# Shaping a minibinder against a cyclic nucleotide-binding domain-containing protein

A bulky tryptophan marks one end of a largely helical, arginine-rich site on the target, a cyclic nucleotide-binding domain-containing protein from Bacilli. An 86-residue minibinder faces it with its third and fourth helices. Every structure and change in binding described here comes from computation, not measurement.

Target sequence: MQVPKYLAQKFPEIGEHWATLQDLFMPKHVAAGETLLLEGDVATELLIIRRGGLRLWHSSRGRDITLQFFFENQMVSSFESFYLDQPSGFSIESFEETDVLMLSKADFRRIQQRYPTIEPAITRFVCERFIAYRNIFFTQLQDSPVERYQRLATDEPEILDRVPLRLVASYLGITPVSLSRIRTRLKAAQWTAGENGEI

Starting binder: MVTLEELLEELREIKENAKNMGDEEVREKLRKLVEKLRSHVEAVGDDELEDRYNEISELVNGKGNLMFVLDAVEMFIEVLIDMSER

Here is the predicted structure of the unmutated complex.
Amino acid sequence: MQVPKYLAQKFPEIGEHWATLQDLFMPKHVAAGETLLLEGDVATELLIIRRGGLRLWHSSRGRDITLQFFFENQMVSSFESFYLDQPSGFSIESFEETDVLMLSKADFRRIQQRYPTIEPAITRFVCERFIAYRNIFFTQLQDSPVERYQRLATDEPEILDRVPLRLVASYLGITPVSLSRIRTRLKAAQWTAGENGEI
Amino acid sequence: MVTLEELLEELREIKENAKNMGDEEVREKLRKLVEKLRSHVEAVGDDELEDRYNEISELVNGKGNLMFVLDAVEMFIEVLIDMSER
Repeated sequence: MQVPKYLAQKFPEIGEHWATLQDLFMPKHVAAGETLLLEGDVATELLIIRRGGLRLWHSSRGRDITLQFFFENQMVSSFESFYLDQPSGFSIESFEETDVLMLSKADFRRIQQRYPTIEPAITRFVCERFIAYRNIFFTQLQDSPVERYQRLATDEPEILDRVPLRLVASYLGITPVSLSRIRTRLKAAQWTAGENGEI
Repeated sequence: MVTLEELLEELREIKENAKNMGDEEVREKLRKLVEKLRSHVEAVGDDELEDRYNEISELVNGKGNLMFVLDAVEMFIEVLIDMSER
């Protein structure tokens, strides 16, 4: 089994000792739309995406609210649940056919105890995730739906290329129909710019 | 009953061949295609989607830029496919 690039990059000691550690990482295949963690359950595993993608989402009164998308080589869990042994505030599900490596909490703790550089690396990872969350929160407060879509197209084009439109709408905090209207309006601006600006 | 995926491919063929067709021929093909979408829209049963369908129908029957209308119909079919898979 080949070491995930993200793990080797962020956790050099895992990469260095991969031959010894790889048997702790259990492969799992899931179809699109499969739940890997249900909201309200306690997370017992870290997930590393080998192929495909996962989303973190929450249901409130039948409304689907997507918090984040993750793609190949990313490490995913409900870290609040995983670290604090509390029910998760969100679900994790695949949005396409996905292969993950699963690492149990017990095995993660054994790796952490054996390799002292893991704890500082985890601290950095958590801080980076917090900053990403803060930035998402700011865009929800500051930007119109059109601006959020444009920022998404600029900063995270892989989401628009790979994620079903319904889930993109969920991530932007709008309906799929509103997303269709926004896309149409922005396409119209391209036609107008092409007629006037490309002379 | 024609699938939404078949209708999307039909739309894309119209877009590719639009230069070889007169504007009214393109509009007529679009009207027929949009009529075929109606049963699919009704099957989803979403009020906002139905409102958008009516907007799309008005665009097709209007006098606006045909490439814009073709793009609008394509994007509508894509959303309809996505909403129909749930």

Residues numbered up to 86 are the binder's, and higher numbers are the target's. Each step modifies the best design so far and is compared with it.

## Step 1

Q: On helix 3, E55 forms a salt bridge with target R181. What does E55D do?

A: Predicted affinity falls, and the replacement is dropped. The complex cannot be modelled reliably, so the explanation is tentative: aspartate may be too short to reach R181.

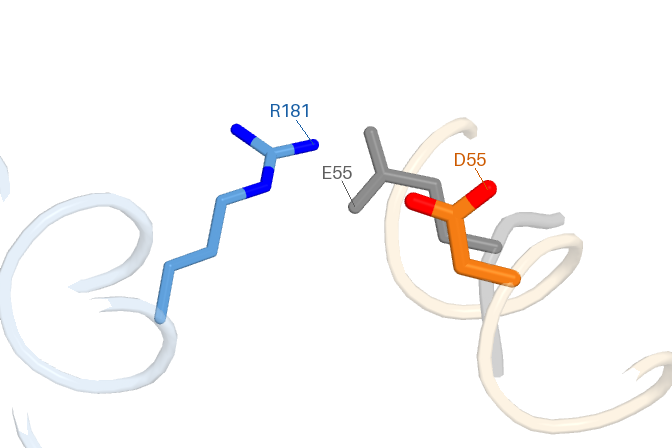
E55D beside target R181, with the old side chain gray, the new one orange and target residues blue. Each close-up shows one of several predicted models, with close polar atoms joined by dashes; the discussion ignores those that don't recur across predictions.

## Step 2

Q: D82, on helix 4, touches target L165 and R166, holding R166 through a salt bridge and backbone hydrogen bonds. How does D82L fare?

A: It comes out ahead in the prediction and is kept. Leucine gives up those bonds and rests against R166 and P176, suggesting that nonpolar contact suits this spot. Other contacts shift too: R52 gains a hydrogen bond to S180, while D71 loses one to W191.

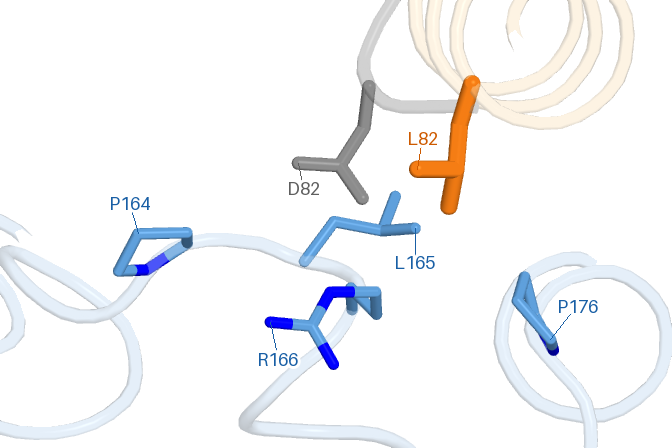
D82L with target L165, R166 and P176.

## Step 3

Q: D71, on helix 4, now pairs with target K187. What follows from D71E?

A: Predicted affinity decreases, so D71 stays. Glutamate touches K187 without forming the salt bridge, and contacts from M75 to L179 and M83 to V177 disappear. The extra carbon probably misplaces the charge.

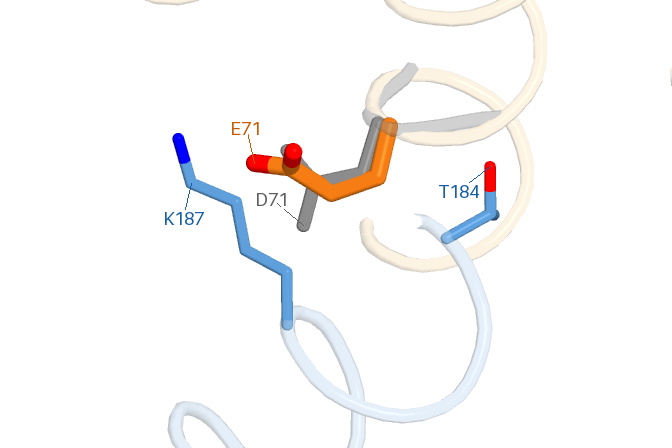
D71E near target T184 and K187, with the old binder superimposed on the new pose.

## Step 4

Q: R52, on helix 3, lies against target V177 and R181 and hydrogen-bonds to S180 and T184. What happens with R52Y?

A: The variant is expected to be a stronger binder and becomes the best design so far. Tyrosine keeps the hydrogen bonds and lies against V177, S180 and R181, while E55 gains a salt bridge with R185. Removing a positive charge beside R181 likely relieves repulsion.

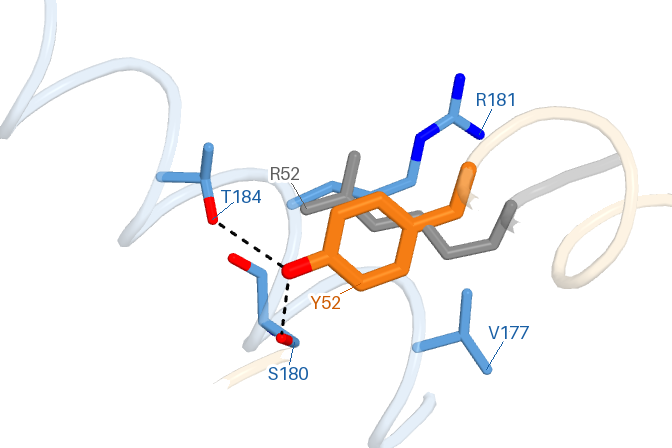
R52Y among target V177, S180, R181 and T184.

## Step 5

Q: F68, on helix 4, contacts target T184, K187, A188 and W191. Does F68Y change the prediction?

A: Predicted affinity is about level, and F68 stays. Tyrosine retains K187 and W191 but trades T184 and A188 for Q190, apparently an even exchange.

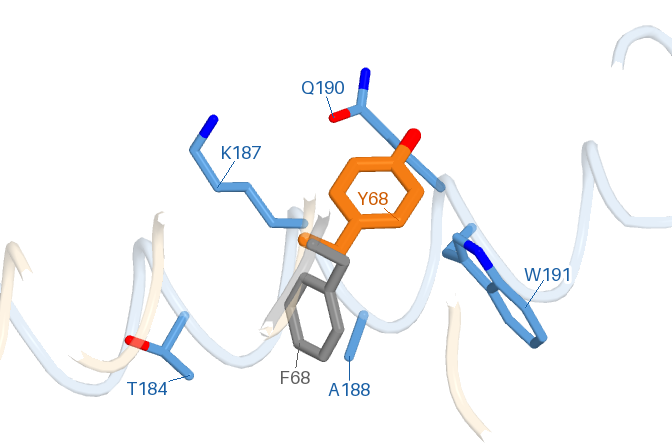
F68Y with target T184, K187, A188, Q190 and W191.

## Step 6

Q: E48, on helix 3, hydrogen-bonds to target T175 and S178 and touches V177. What is the effect of E48T?

A: It comes out behind in the prediction and is discarded. Threonine touches V177 and R181 but makes neither hydrogen bond. It probably lacks the reach and charge that suit this polar patch.

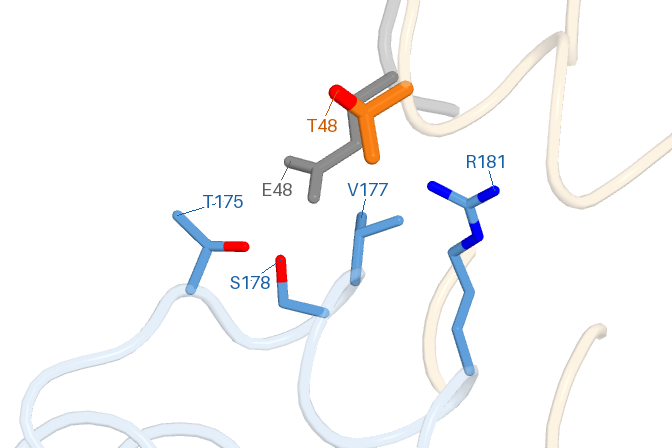
E48T with target T175, V177, S178 and R181.

## Step 7

Q: E48F puts an aromatic ring in place of the glutamate bonded to target T175 and S178. How does it do?

A: Predicted affinity falls sharply, so E48 remains. No trustworthy pose emerges, but a bulky ring unable to form those bonds plausibly fits poorly.

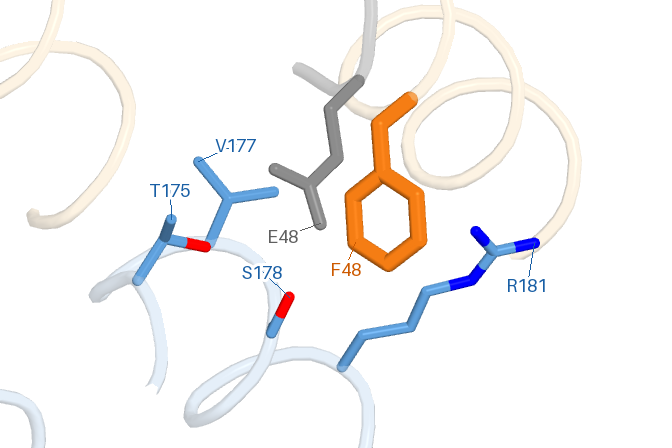
E48F near target T175, V177, S178 and R181.

## Step 8

Q: E48 also touches the nonpolar target residue V177. What about E48I?

A: This variant is expected to be a much weaker binder and is set aside. Its placement is uncertain. Presumably, nonpolar contact cannot substitute for glutamate's polar interactions.

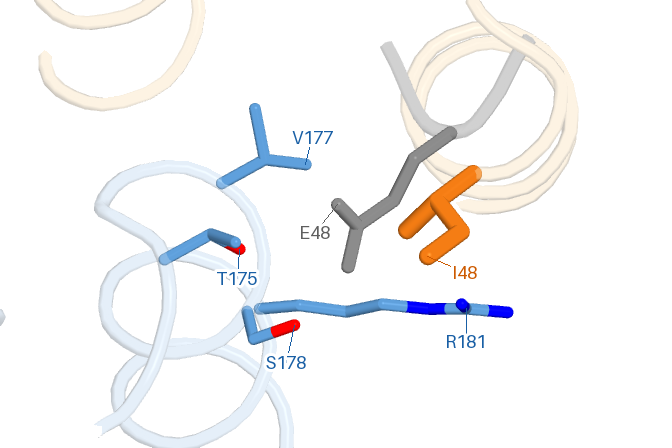
E48I near target T175, V177, S178 and R181.

## Step 9

Q: E48Y, Y52D, E55A and L59Y arrive together on helix 3. E48 bonds to target T175 and S178, Y52 to S180 and T184, and E55 to R181 and R185, while L59 grazes T184. What results?

A: Predicted affinity decreases steeply, and none is kept. There is no dependable pose. Losing three polar anchors at once is a likely cause, though the blame cannot be apportioned.

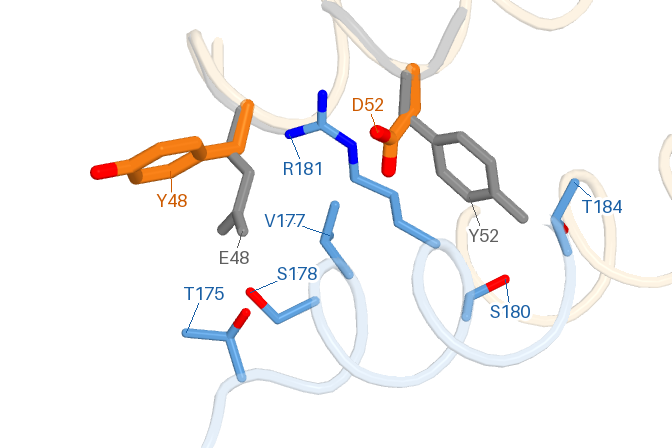
Y52D and E48Y near target T175, V177, S178, S180, R181 and T184, with the variant superimposed on the earlier pose.

## Step 10

Q: N65, in the loop before helix 4, rests on target W191. What does N65D bring?

A: Predicted affinity hardly moves, and N65 stays. Aspartate also rests on W191, and its charge appears to find no partner.

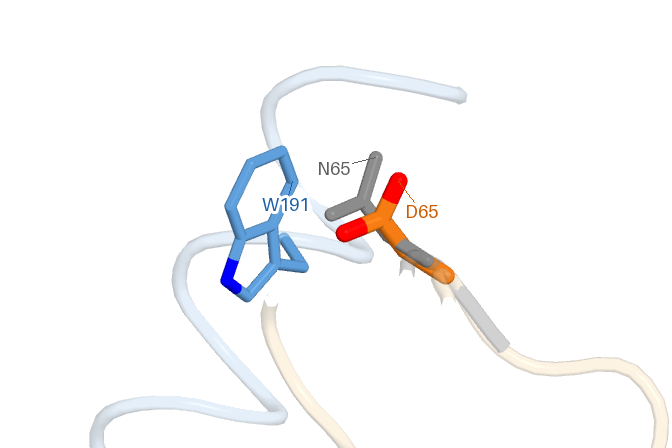
N65D beside target W191.

## Step 11

Q: Y52 hydrogen-bonds to target S180 and T184, L59 and A72 (helix 4) just brush T184, and N65 touches W191. How do Y52W, L59S, N65R and A72V fare together?

A: They come out far behind in the prediction and are dropped. W52 keeps tyrosine's packing partners but loses its hydrogen bonds, and S59 makes no lasting contact. R65 adds a salt bridge with E195 and V72 meets T184, but E55 loses R185 and M75 loses R183 and T184. The missing hydroxyl at 52 may matter, although no replacement is isolated.

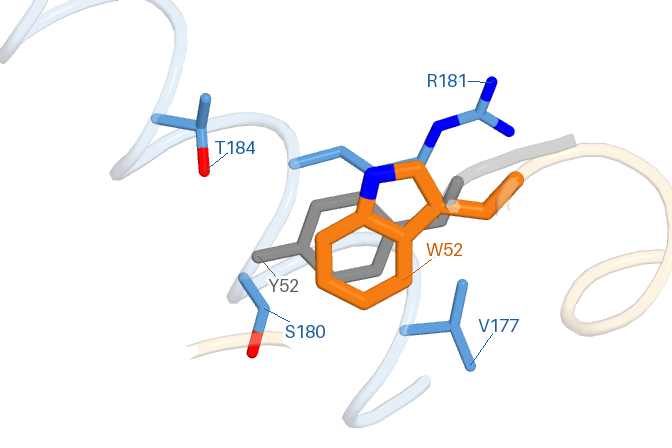
Y52W with target V177, S180, R181 and T184.

## Step 12

Q: N65V makes the loop residue touching target W191 nonpolar. What is the outcome?

A: Predicted affinity is essentially unchanged, so it is not adopted. Valine keeps the contact, which seems not to depend on polarity.

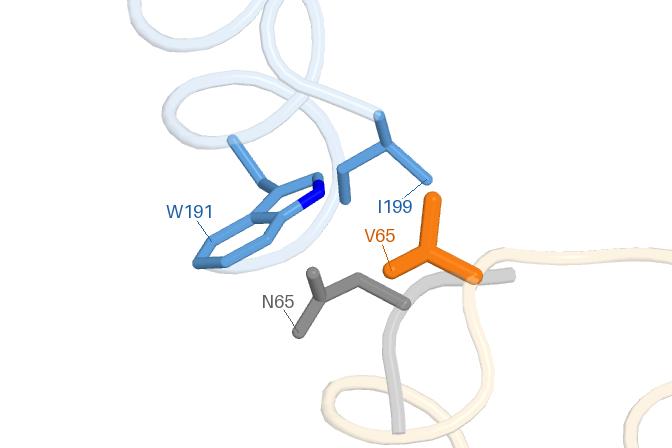
N65V with target W191 and I199.

## Step 13

Q: In the loop, G64 has no stable target contact. On helix 4, F68 touches target T184, K187, A188 and W191, A72 grazes T184, and M75 meets R183 and T184. What do G64L, F68L, A72F and M75E do together?

A: Predicted affinity rises, and all four are carried forward. L64 reaches A188 and W191, L68 retains W191, and F72 takes over T184, K187 and A188. E75 touches L165, hydrogen-bonds to S180 and forms a salt bridge with R183. Meanwhile, E48 loses its bond to T175 and gains a salt bridge with R181. Fuller nonpolar coverage and better charge pairing could both contribute, but no single replacement can be credited.

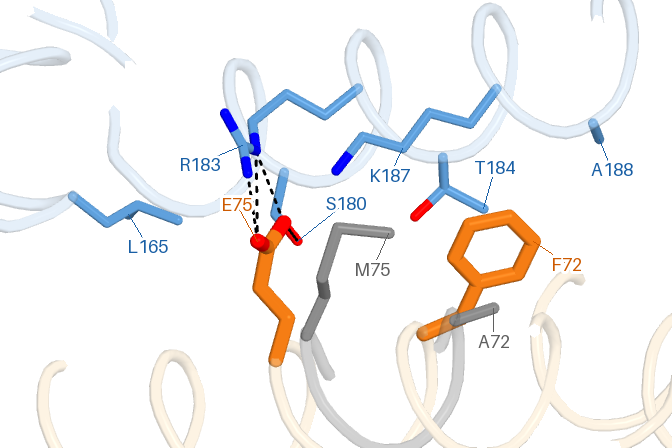
M75E and A72F with target L165, S180, R183, T184, K187 and A188.

## Step 14

Q: L82 lies against target R166 and P176. How does L82Y compare?

A: The two are roughly tied in the prediction, and leucine stays. Tyrosine touches the same pair, suggesting that either side chain covers this surface adequately.

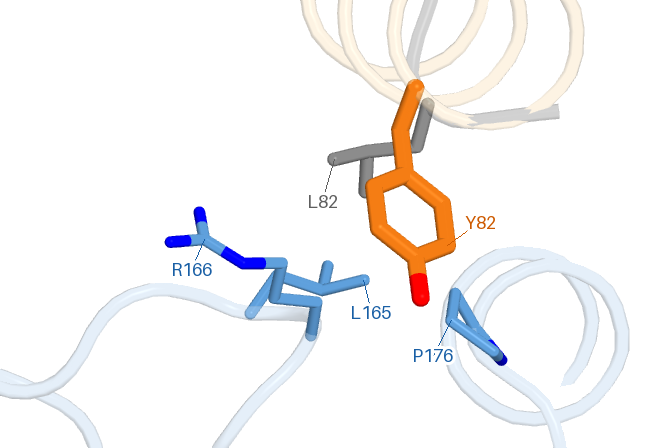
L82Y with target L165, R166 and P176.

## Step 15

Q: E48 now touches target V177, S178 and R181, forming a salt bridge with R181. What does E48T do in this setting?

A: Predicted affinity falls heavily, and E48 is retained. The pose is unreliable, but threonine cannot form that salt bridge, which again points to a need for a long acidic side chain.

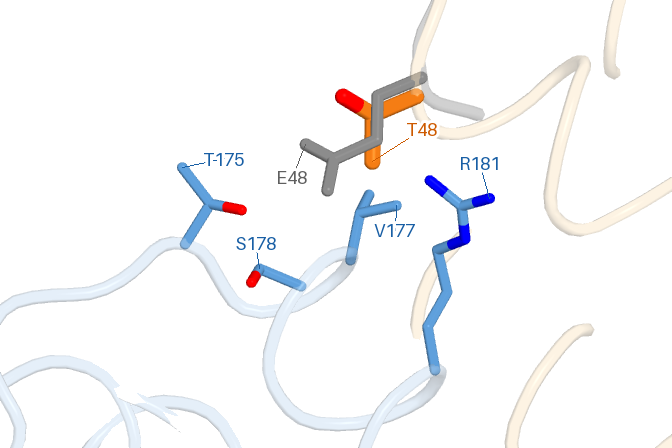
E48T near target T175, V177, S178 and R181, with the variant superimposed on the earlier pose.

## Step 16

Q: N65 now shares target W191 with L64 and L68. What does N65V do here?

A: Predicted affinity holds about steady, and N65 remains. Valine touches W191 and E48 regains its hydrogen bond to T175, with no clear net benefit. Position 65 appears tolerant.

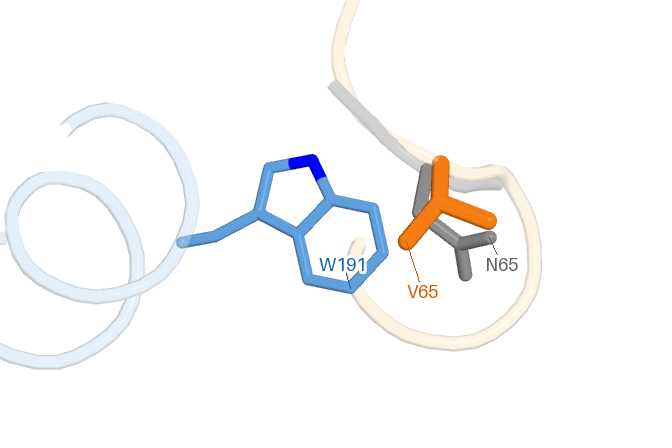
N65V next to target W191.

## Step 17

Q: E48 pairs with target R181, which D51 (helix 3) only brushes. K63 (loop) grazes W191, and V79 (helix 4) touches L165, P176 and V177. What comes of E48D, D51G, K63H and V79F?

A: The combination is expected to be a much weaker binder and is discarded. D48 still pairs with R181, G51 stays marginal, H63 has no consistent contact, and F79 adds S180. However, residues 48, 49 and 52 all lose V177, and E75 loses L165 while gaining a salt bridge with K187. The shorter acid or larger ring may disturb the fit, or glycine may loosen the helix; these effects cannot be separated.

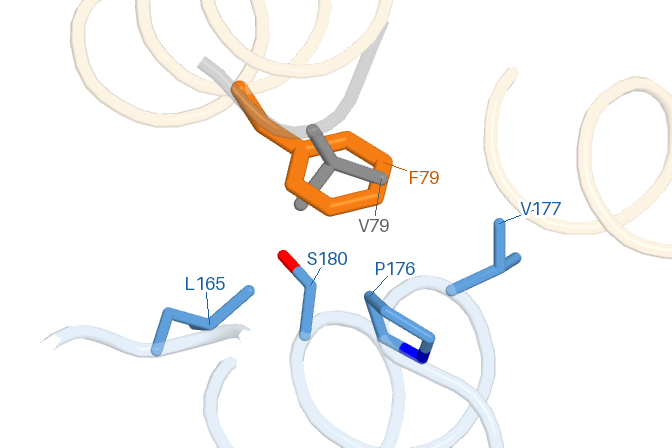
V79F with target L165, P176, V177 and S180.

## What this target wants

The best design overall comes from step 13 and carries R52Y, G64L, F68L, A72F, M75E and D82L. Its interface is confidently modelled, and it is expected to be a much stronger binder than the start.

Final binder: MVTLEELLEELREIKENAKNMGDEEVREKLRKLVEKLRSHVEAVGDDELEDYYNEISELVNGKLNLMLVLDFVEEFIEVLILMSER

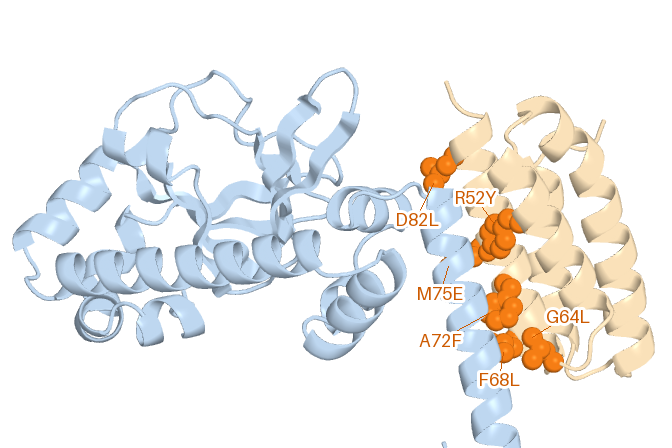
The final complex, with the target pale blue, the binder pale orange and side chains that differ from the start as orange spheres.

On helix 3, the predictions favor glutamates at binder positions 48 and 55, facing target R181 and R185. Between them, tyrosine at 52 combines packing with hydrogen bonds to S180 and T184.

Along the loop and helix 4, they favor leucine or tyrosine at 82, against R166 and P176, while L49, V79 and M83 cover neighboring V177. L64, L68, F72 and E75 are supported as a group, the first three covering the stretch from T184 to W191 and E75 pairing with R183. Position 65 accepts asparagine, aspartate or valine.

The predictions argue against shortening E55, lengthening D71, placing a positive charge at 52 beside R181 and, most consistently, giving up the glutamate at 48.